# Fitting a minibinder to a bdelloid BTB domain protein

How do you cover a greasy patch that is ringed by charges and amides? That is the problem posed by this site on a BTB domain-containing protein from Bdelloidea. Leucines and isoleucines lie among glutamates, asparagines and glutamines, and a binder has to accommodate both kinds of chemistry.

The target sequence: MDEIDDSSNSFSSADELCDLTLIVENKKIYAHKAVLAKVSPVFNRMFCSGFKESSAKEITLPDKKYEEIVELLQCLYPNILKPVDAENAQVLLSLSEEYGILILKKQIEKYFITVVTNSHDSTKTNYGNALKLKIENILNLLILAQIYRLNKLELEIIEFLSAYDDEQLEKYDVYKQQLDIDFKFKVLKLFSKKQQDKLKEKTIKLKELEDKCTRQKFDIVRLTNELDALKHIV

The starting 72-residue minibinder: NEDEEDERFLKILESSIERLSKRLEEAKKSGSDDSEDIIKFATKELKNFERAKKFLERRLQRRKRRRFFRRR

Structure prediction before any mutation:
Amino acid sequence: MDEIDDSSNSFSSADELCDLTLIVENKKIYAHKAVLAKVSPVFNRMFCSGFKESSAKEITLPDKKYEEIVELLQCLYPNILKPVDAENAQVLLSLSEEYGILILKKQIEKYFITVVTNSHDSTKTNYGNALKLKIENILNLLILAQIYRLNKLELEIIEFLSAYDDEQLEKYDVYKQQLDIDFKFKVLKLFSKKQQDKLKEKTIKLKELEDKCTRQKFDIVRLTNELDALKHIV
Amino acid sequence: NEDEEDERFLKILESSIERLSKRLEEAKKSGSDDSEDIIKFATKELKNFERAKKFLERRLQRRKRRRFFRRR
């Protein structure tokens, strides 16, 4: 027997401990003040502003989408802890900023860092239109990182962009026209350091090959002399 | 200052939204197989940038209200 639990939205019905009702798009979301107040100074202030509201409280969130607030709660509730993914990351970033939910903002930043890191490692997208979309996606993410002040993500994007020289990057309008000089300097500085390290590595490898070649030249002379000596016996 | 920085980012977002909207319209008219990837990319990024734009507009409006009350 294949029975599916259809409580896909745990917030559509109240339990005995629910003390908060959020009204979003004229729909009710049943929740717990302690959960939201602990992670959000904005919600904490909303709940602590009136002592006469000692029982269940209804708060209307105008201009919010029902599905987006449910998604937020699913990521915050300890019995669910829905992960940040490609579908929810941007919505959650916006909501986490609005409600001051720093722990979620840090989780979203870690997710985006993983996106950048995976893009750097992919060899299948290093050519043509796939490369162009990859760089454009990272540059768009950079704009968001600067707006939302995701400093660790910004550093990771600098690392990603430093794999490309300035002539390649200047082909993209976001990089060319809209990033400040301090950012471009950081990218160029790291690119230059990577080129210097590559040169040092190649210089060492060249010396190793030259030594090997010299050794082989000595072997050839030795074998030639041995062969000549054998020819005089016969 | 923070207001100048937020206004700069707002201009960047408005420019990016305009470019992506134009690119999306061109890709829809083209109808080629290459256009599907561009349509997916532009649709997603437009949604993300519109959300960020609303965030910046609200942040700027909050600071303007705080300065008004502090002048009194």

Two binder helices face the site. Each variant makes one swap in the working design, the best binder so far, and is compared with it. All structures and outcomes here are computed predictions, untested by experiment.

## p.Arg59Ser

Q: Binder Arg59, on helix 2, sits near the target's similarly charged Arg149. What does serine do here?

A: The swap is predicted to impair binding severely and is dropped. No reliable pose emerges, so contacts cannot explain the loss.

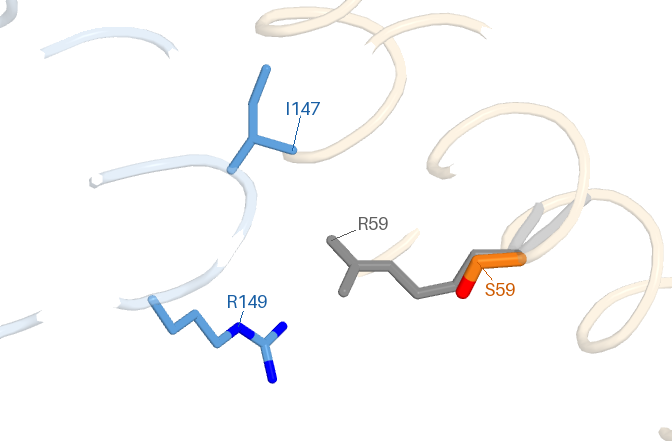
The p.Arg59Ser variant laid onto the earlier pose, with the old side chain gray, the new one orange, and target Ile147 and Arg149 blue. Throughout, dashed lines are the polar contacts of just the one model drawn; the description keeps to bonds found in a majority of the models.

## p.Arg19Lys

Q: On helix 1, Arg19 rests against target Asp173 and forms a salt bridge with it. How does lysine compare?

A: Predicted binding is essentially unchanged, and arginine stays. Lysine keeps the bridge without the packing, suggesting that this packing adds little.

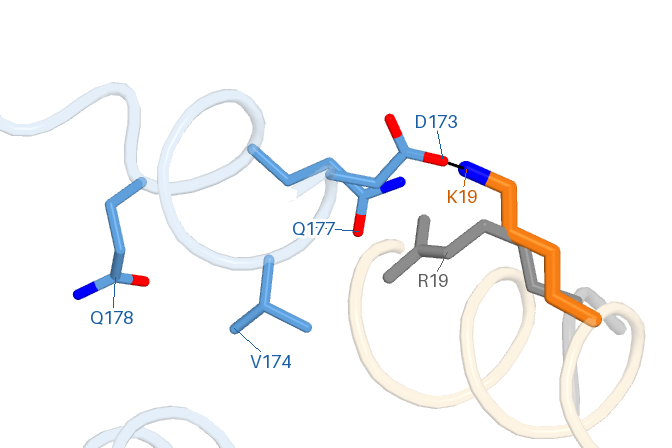
The p.Arg19Lys swap beside target Asp173, Val174 and Gln178.

## p.Glu2Trp

Q: Glu2, at the start of helix 1, only grazes target Arg149. What if it becomes tryptophan?

A: This variant is predicted to impair binding and is set aside. Tryptophan also just brushes Arg149, while binder Asn48 gains a hydrogen bond to target Gln90. The contacts give no clear cause, though losing a negative charge near Arg149 may matter.

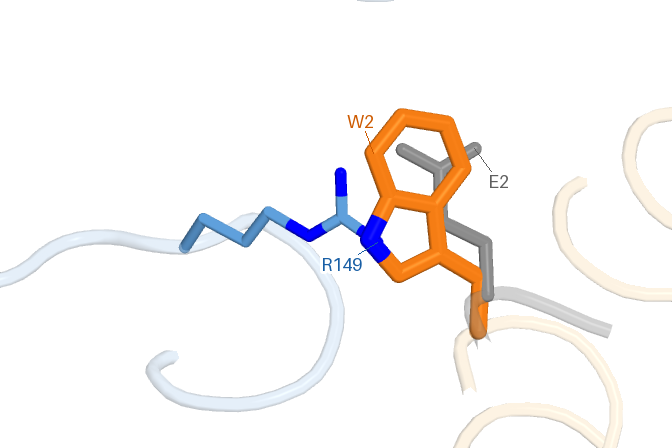
The p.Glu2Trp swap near target Arg149.

## p.Leu56Ile

Q: Leu56 on helix 2 leans on target Ile147. Does its isomer, isoleucine, behave differently?

A: Modelled binding hardly moves, so leucine remains. Isoleucine meets Ile147 too, and either hydrophobic shape appears acceptable, although binder Arg19 loses its bridge to target Asp173.

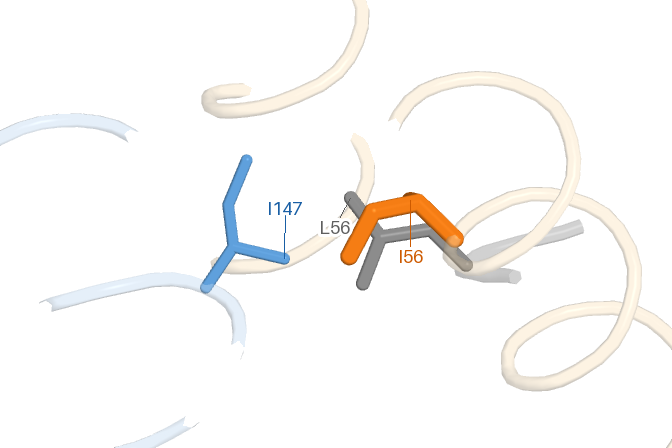
The p.Leu56Ile swap against target Ile147.

## p.Glu5Arg

Q: Glu5 on helix 1 has no lasting contact with the target. What follows from reversing its charge with arginine?

A: Arginine is predicted to improve binding and joins the working design. It hydrogen-bonds to the backbone of target Gln146 and lies against Arg149 despite their like charges. Binder Glu2 also gains a salt bridge to Arg149. Together, these contacts plausibly secure this end of the helix.

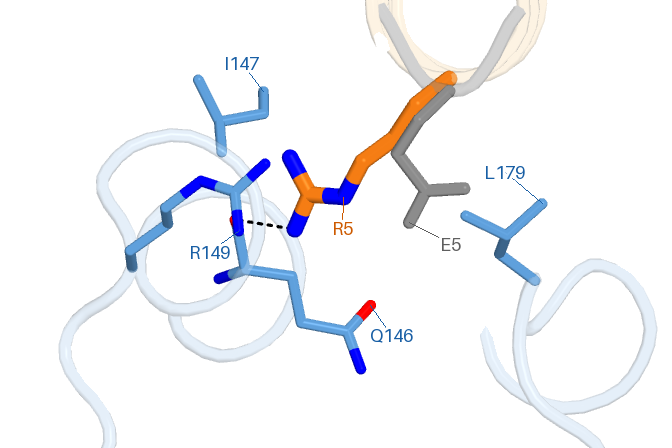
The p.Glu5Arg swap with target Gln146, Ile147 and Arg149.

## p.Lys44Tyr

Q: Lys44 on helix 2 skims target Ala86. How does tyrosine fare?

A: The binding prediction stays level, and lysine is retained. Tyrosine hydrogen-bonds to the Ala86 backbone, but binder Arg19 loses its bridge to target Asp173, perhaps offsetting any gain.

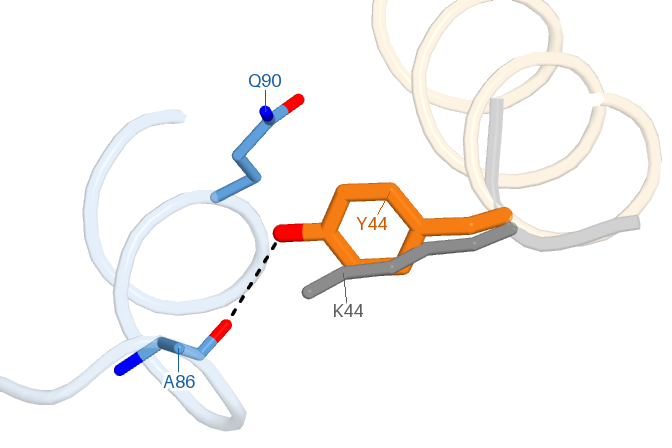
The p.Lys44Tyr swap near target Ala86 and Gln90.

## p.Arg5Gln

Q: Binder Arg5 now engages the target's Gln146 backbone and Arg149. What happens with glutamine?

A: Glutamine is predicted to impair binding, so Arg5 stays. The new residue finds no stable partner, and hydrogen bonds gained elsewhere (binder Asn48 to target Gln90, binder Arg59 to the target's Ile147 backbone) do not compensate. Like glutamate, glutamine probably lacks the necessary reach.

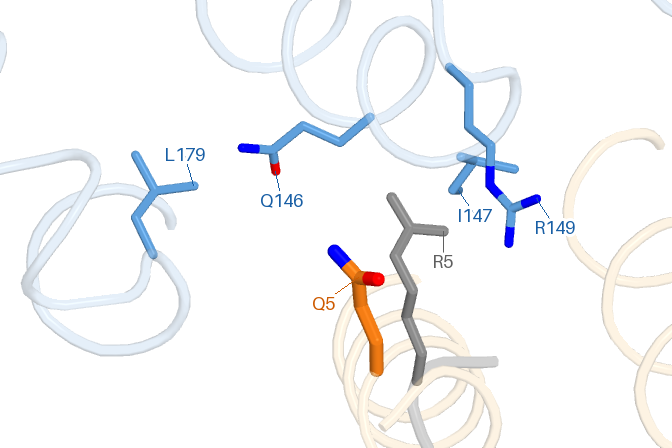
The p.Arg5Gln swap with target Gln146, Ile147 and Arg149.

## p.Arg51Ser

Q: Arg51 on helix 2 forms a salt bridge with target Glu68 and lies against Val91 and Ser94. What does shortening it to serine do?

A: There is little change in predicted binding, and the swap is not adopted. Serine trades those contacts for a hydrogen bond to Ser94, so the bridge seems dispensable.

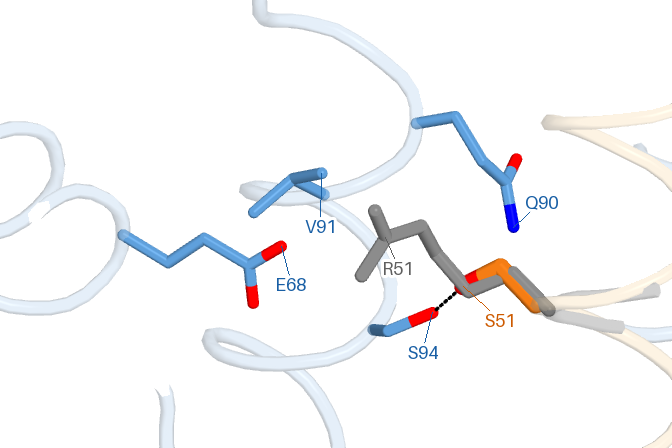
The p.Arg51Ser swap among target Glu68, Val91 and Ser94.

## p.Arg59Phe

Q: In the working design, Arg59 lightly contacts target Glu97 and Ile147. How does phenylalanine suit this spot?

A: It is predicted to impair binding sharply and is discarded. The ring makes no persistent contact, the binder shifts, and its Arg19 separates from target Asp173. Serine also fares badly here, so the missing positive charge may be responsible.

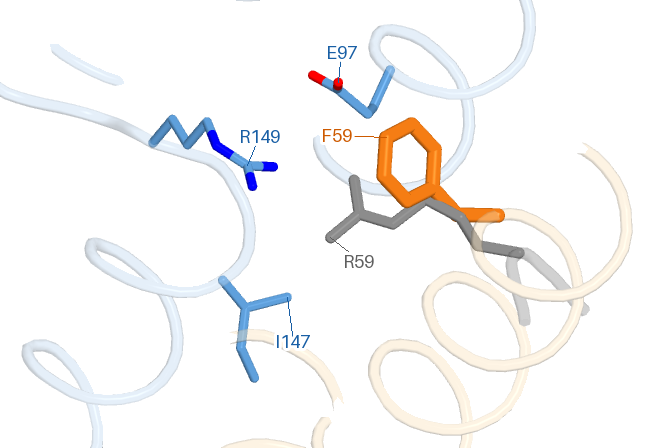
The p.Arg59Phe swap near target Glu97, Ile147 and Arg149.

## p.Arg59Lys

Q: What if binder Arg59, with its glancing contacts to target Glu97 and Ile147, becomes lysine?

A: Expected binding is about the same, and arginine keeps its place. Lysine sits near the target's positive Arg149. The variants here suggest a preference for a long, positive side chain, though no direct contact accounts for it.

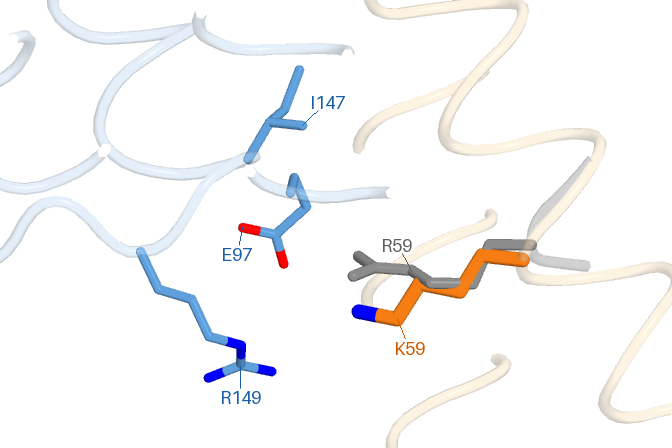
The p.Arg59Lys swap near target Glu97, Ile147 and Arg149.

## p.Glu45Lys

Q: Glu45 on helix 2 hydrogen-bonds to target Asn140. What is the effect of lysine?

A: The charge reversal is predicted to impair binding greatly and is rejected. Lysine hydrogen-bonds to target Asn137 and rests on Asn140, but binder Arg19 and Phe41 lose their packing against target Asp173 and Leu133, respectively. A positive charge here may unsettle how the helices sit.

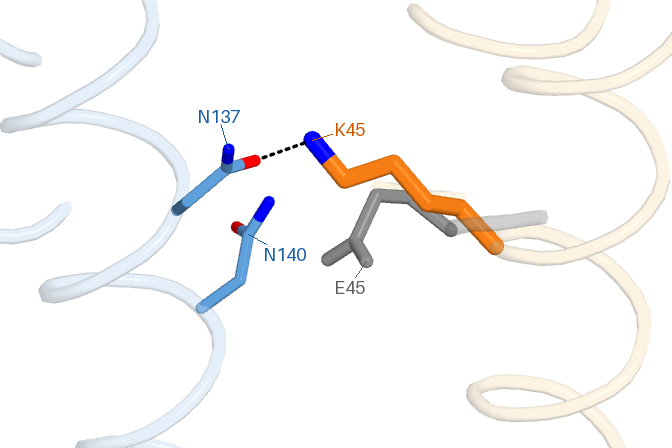
The p.Glu45Lys swap beside target Asn137 and Asn140.

## p.Arg23Asn

Q: Arg23 on helix 1 makes a salt bridge with target Glu136. How does neutral asparagine compare?

A: Computed binding holds steady, and Arg23 remains. Asparagine has no consistent target partner, while binder Ser15 gains a hydrogen bond to target Gln178. The bridge may be worth little, or the new bond may replace it.

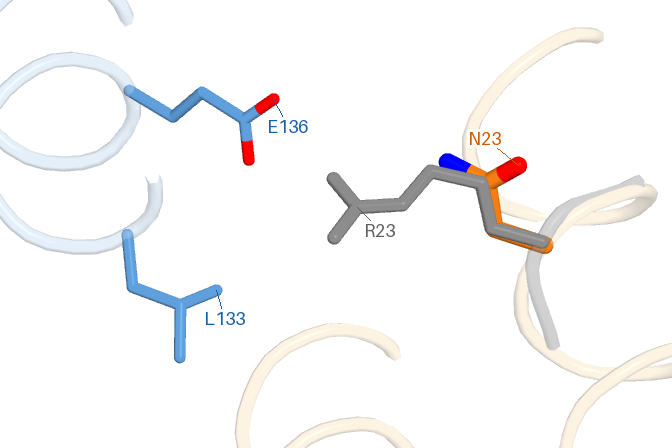
The p.Arg23Asn swap near target Leu133 and Glu136.

## p.Glu45Trp

Q: Binder Glu45 still hydrogen-bonds to target Asn140. What is the effect of tryptophan?

A: This swap is predicted to improve binding and is carried forward. Tryptophan hydrogen-bonds to target Asn137 and nestles against Asn140, Leu141 and Leu144, while binder Lys44 also gains a hydrogen bond to Asn137. Since lysine at position 45 reaches Asn137 too, the likelier advantage is a broad, uncharged ring covering the leucines.

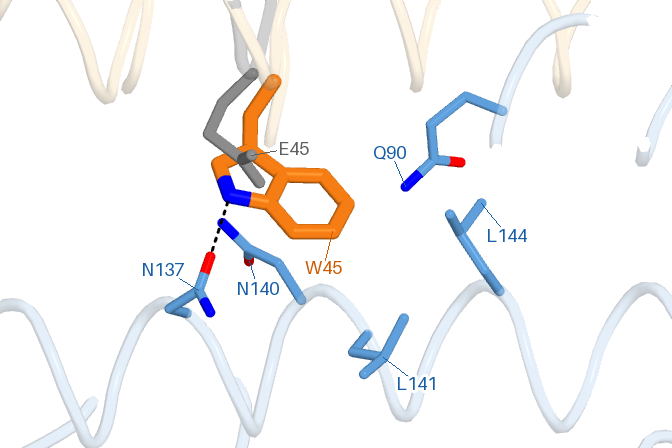
The p.Glu45Trp swap among target Asn137, Asn140, Leu141 and Leu144.

## p.Arg19Lys alongside Trp45

Q: Binder Arg19 still packs and pairs with target Asp173. What does lysine do in the updated working design?

A: No real difference in binding is predicted, so arginine stays. Lysine again keeps only the salt bridge, and binder Asp34 gains a hydrogen bond to target Asn129. Either positive residue seems to serve.

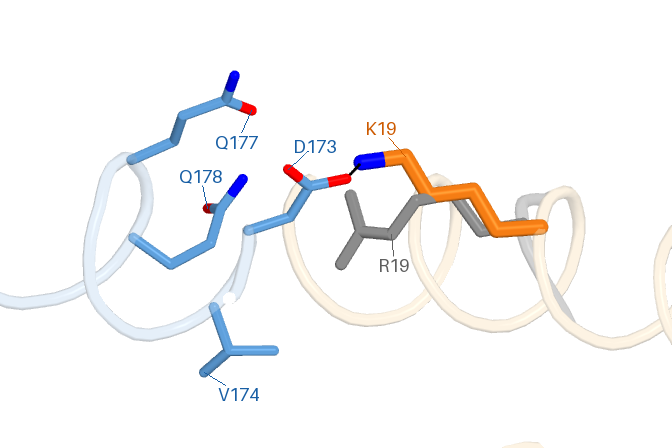
The p.Arg19Lys swap with target Asp173, Val174 and Gln178.

## p.Lys44Tyr alongside Trp45

Q: Binder Lys44 now hydrogen-bonds to target Asn137. How does tyrosine fare in this setting?

A: Predicted binding is much as before, and lysine remains. Tyrosine instead hydrogen-bonds to target Gln90 and the Ala86 backbone, apparently an even exchange.

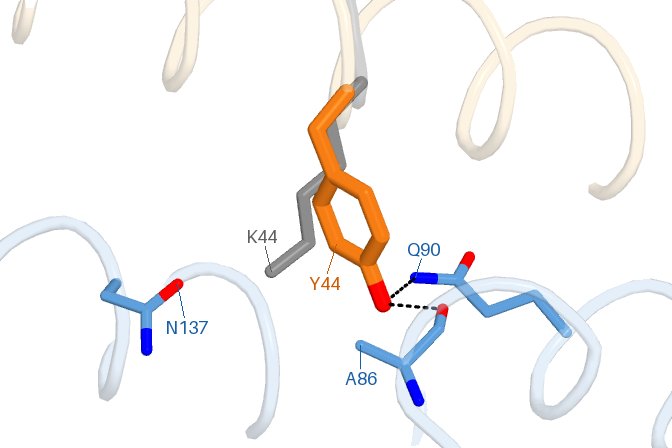
The p.Lys44Tyr swap among target Ala86, Gln90 and Asn137.

## The design with p.Glu5Arg and p.Glu45Trp

The best design overall carries p.Glu5Arg and p.Glu45Trp. Together they are predicted to improve binding greatly over the start, with a confidently modelled interface.

Its sequence: NEDERDERFLKILESSIERLSKRLEEAKKSGSDDSEDIIKFATKWLKNFERAKKFLERRLQRRKRRRFFRRR

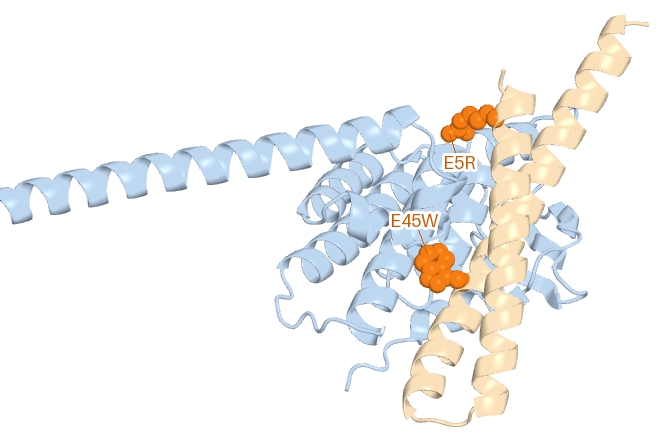
The final complex, with the target pale blue, the binder pale orange, and the side chains from p.Glu5Arg and p.Glu45Trp as orange spheres.

## What this target wants

The predictions favor hydrophobic cover for the target's Leu141, Ile143, Leu144 and Ile147. Binder Phe9, Ile12, Leu13, Phe49 and Phe55 supply much of it, with Phe41 over target Leu133, although no variant tests these positions. Position 56 accepts leucine or isoleucine. At position 45, the best residue tried is tryptophan, which combines packing with a hydrogen bond.

Around that core, the predictions favor arginine at binder position 5 to reach the target backbone, glutamate over tryptophan at 2, and arginine or lysine at 59. Positions 19, 23, 44 and 51 tolerate the swaps tried, even where a salt bridge disappears. The choices predicted to weaken binding, and so to avoid, are lysine at 45, serine or phenylalanine at 59, tryptophan at 2, and glutamine or glutamate at 5.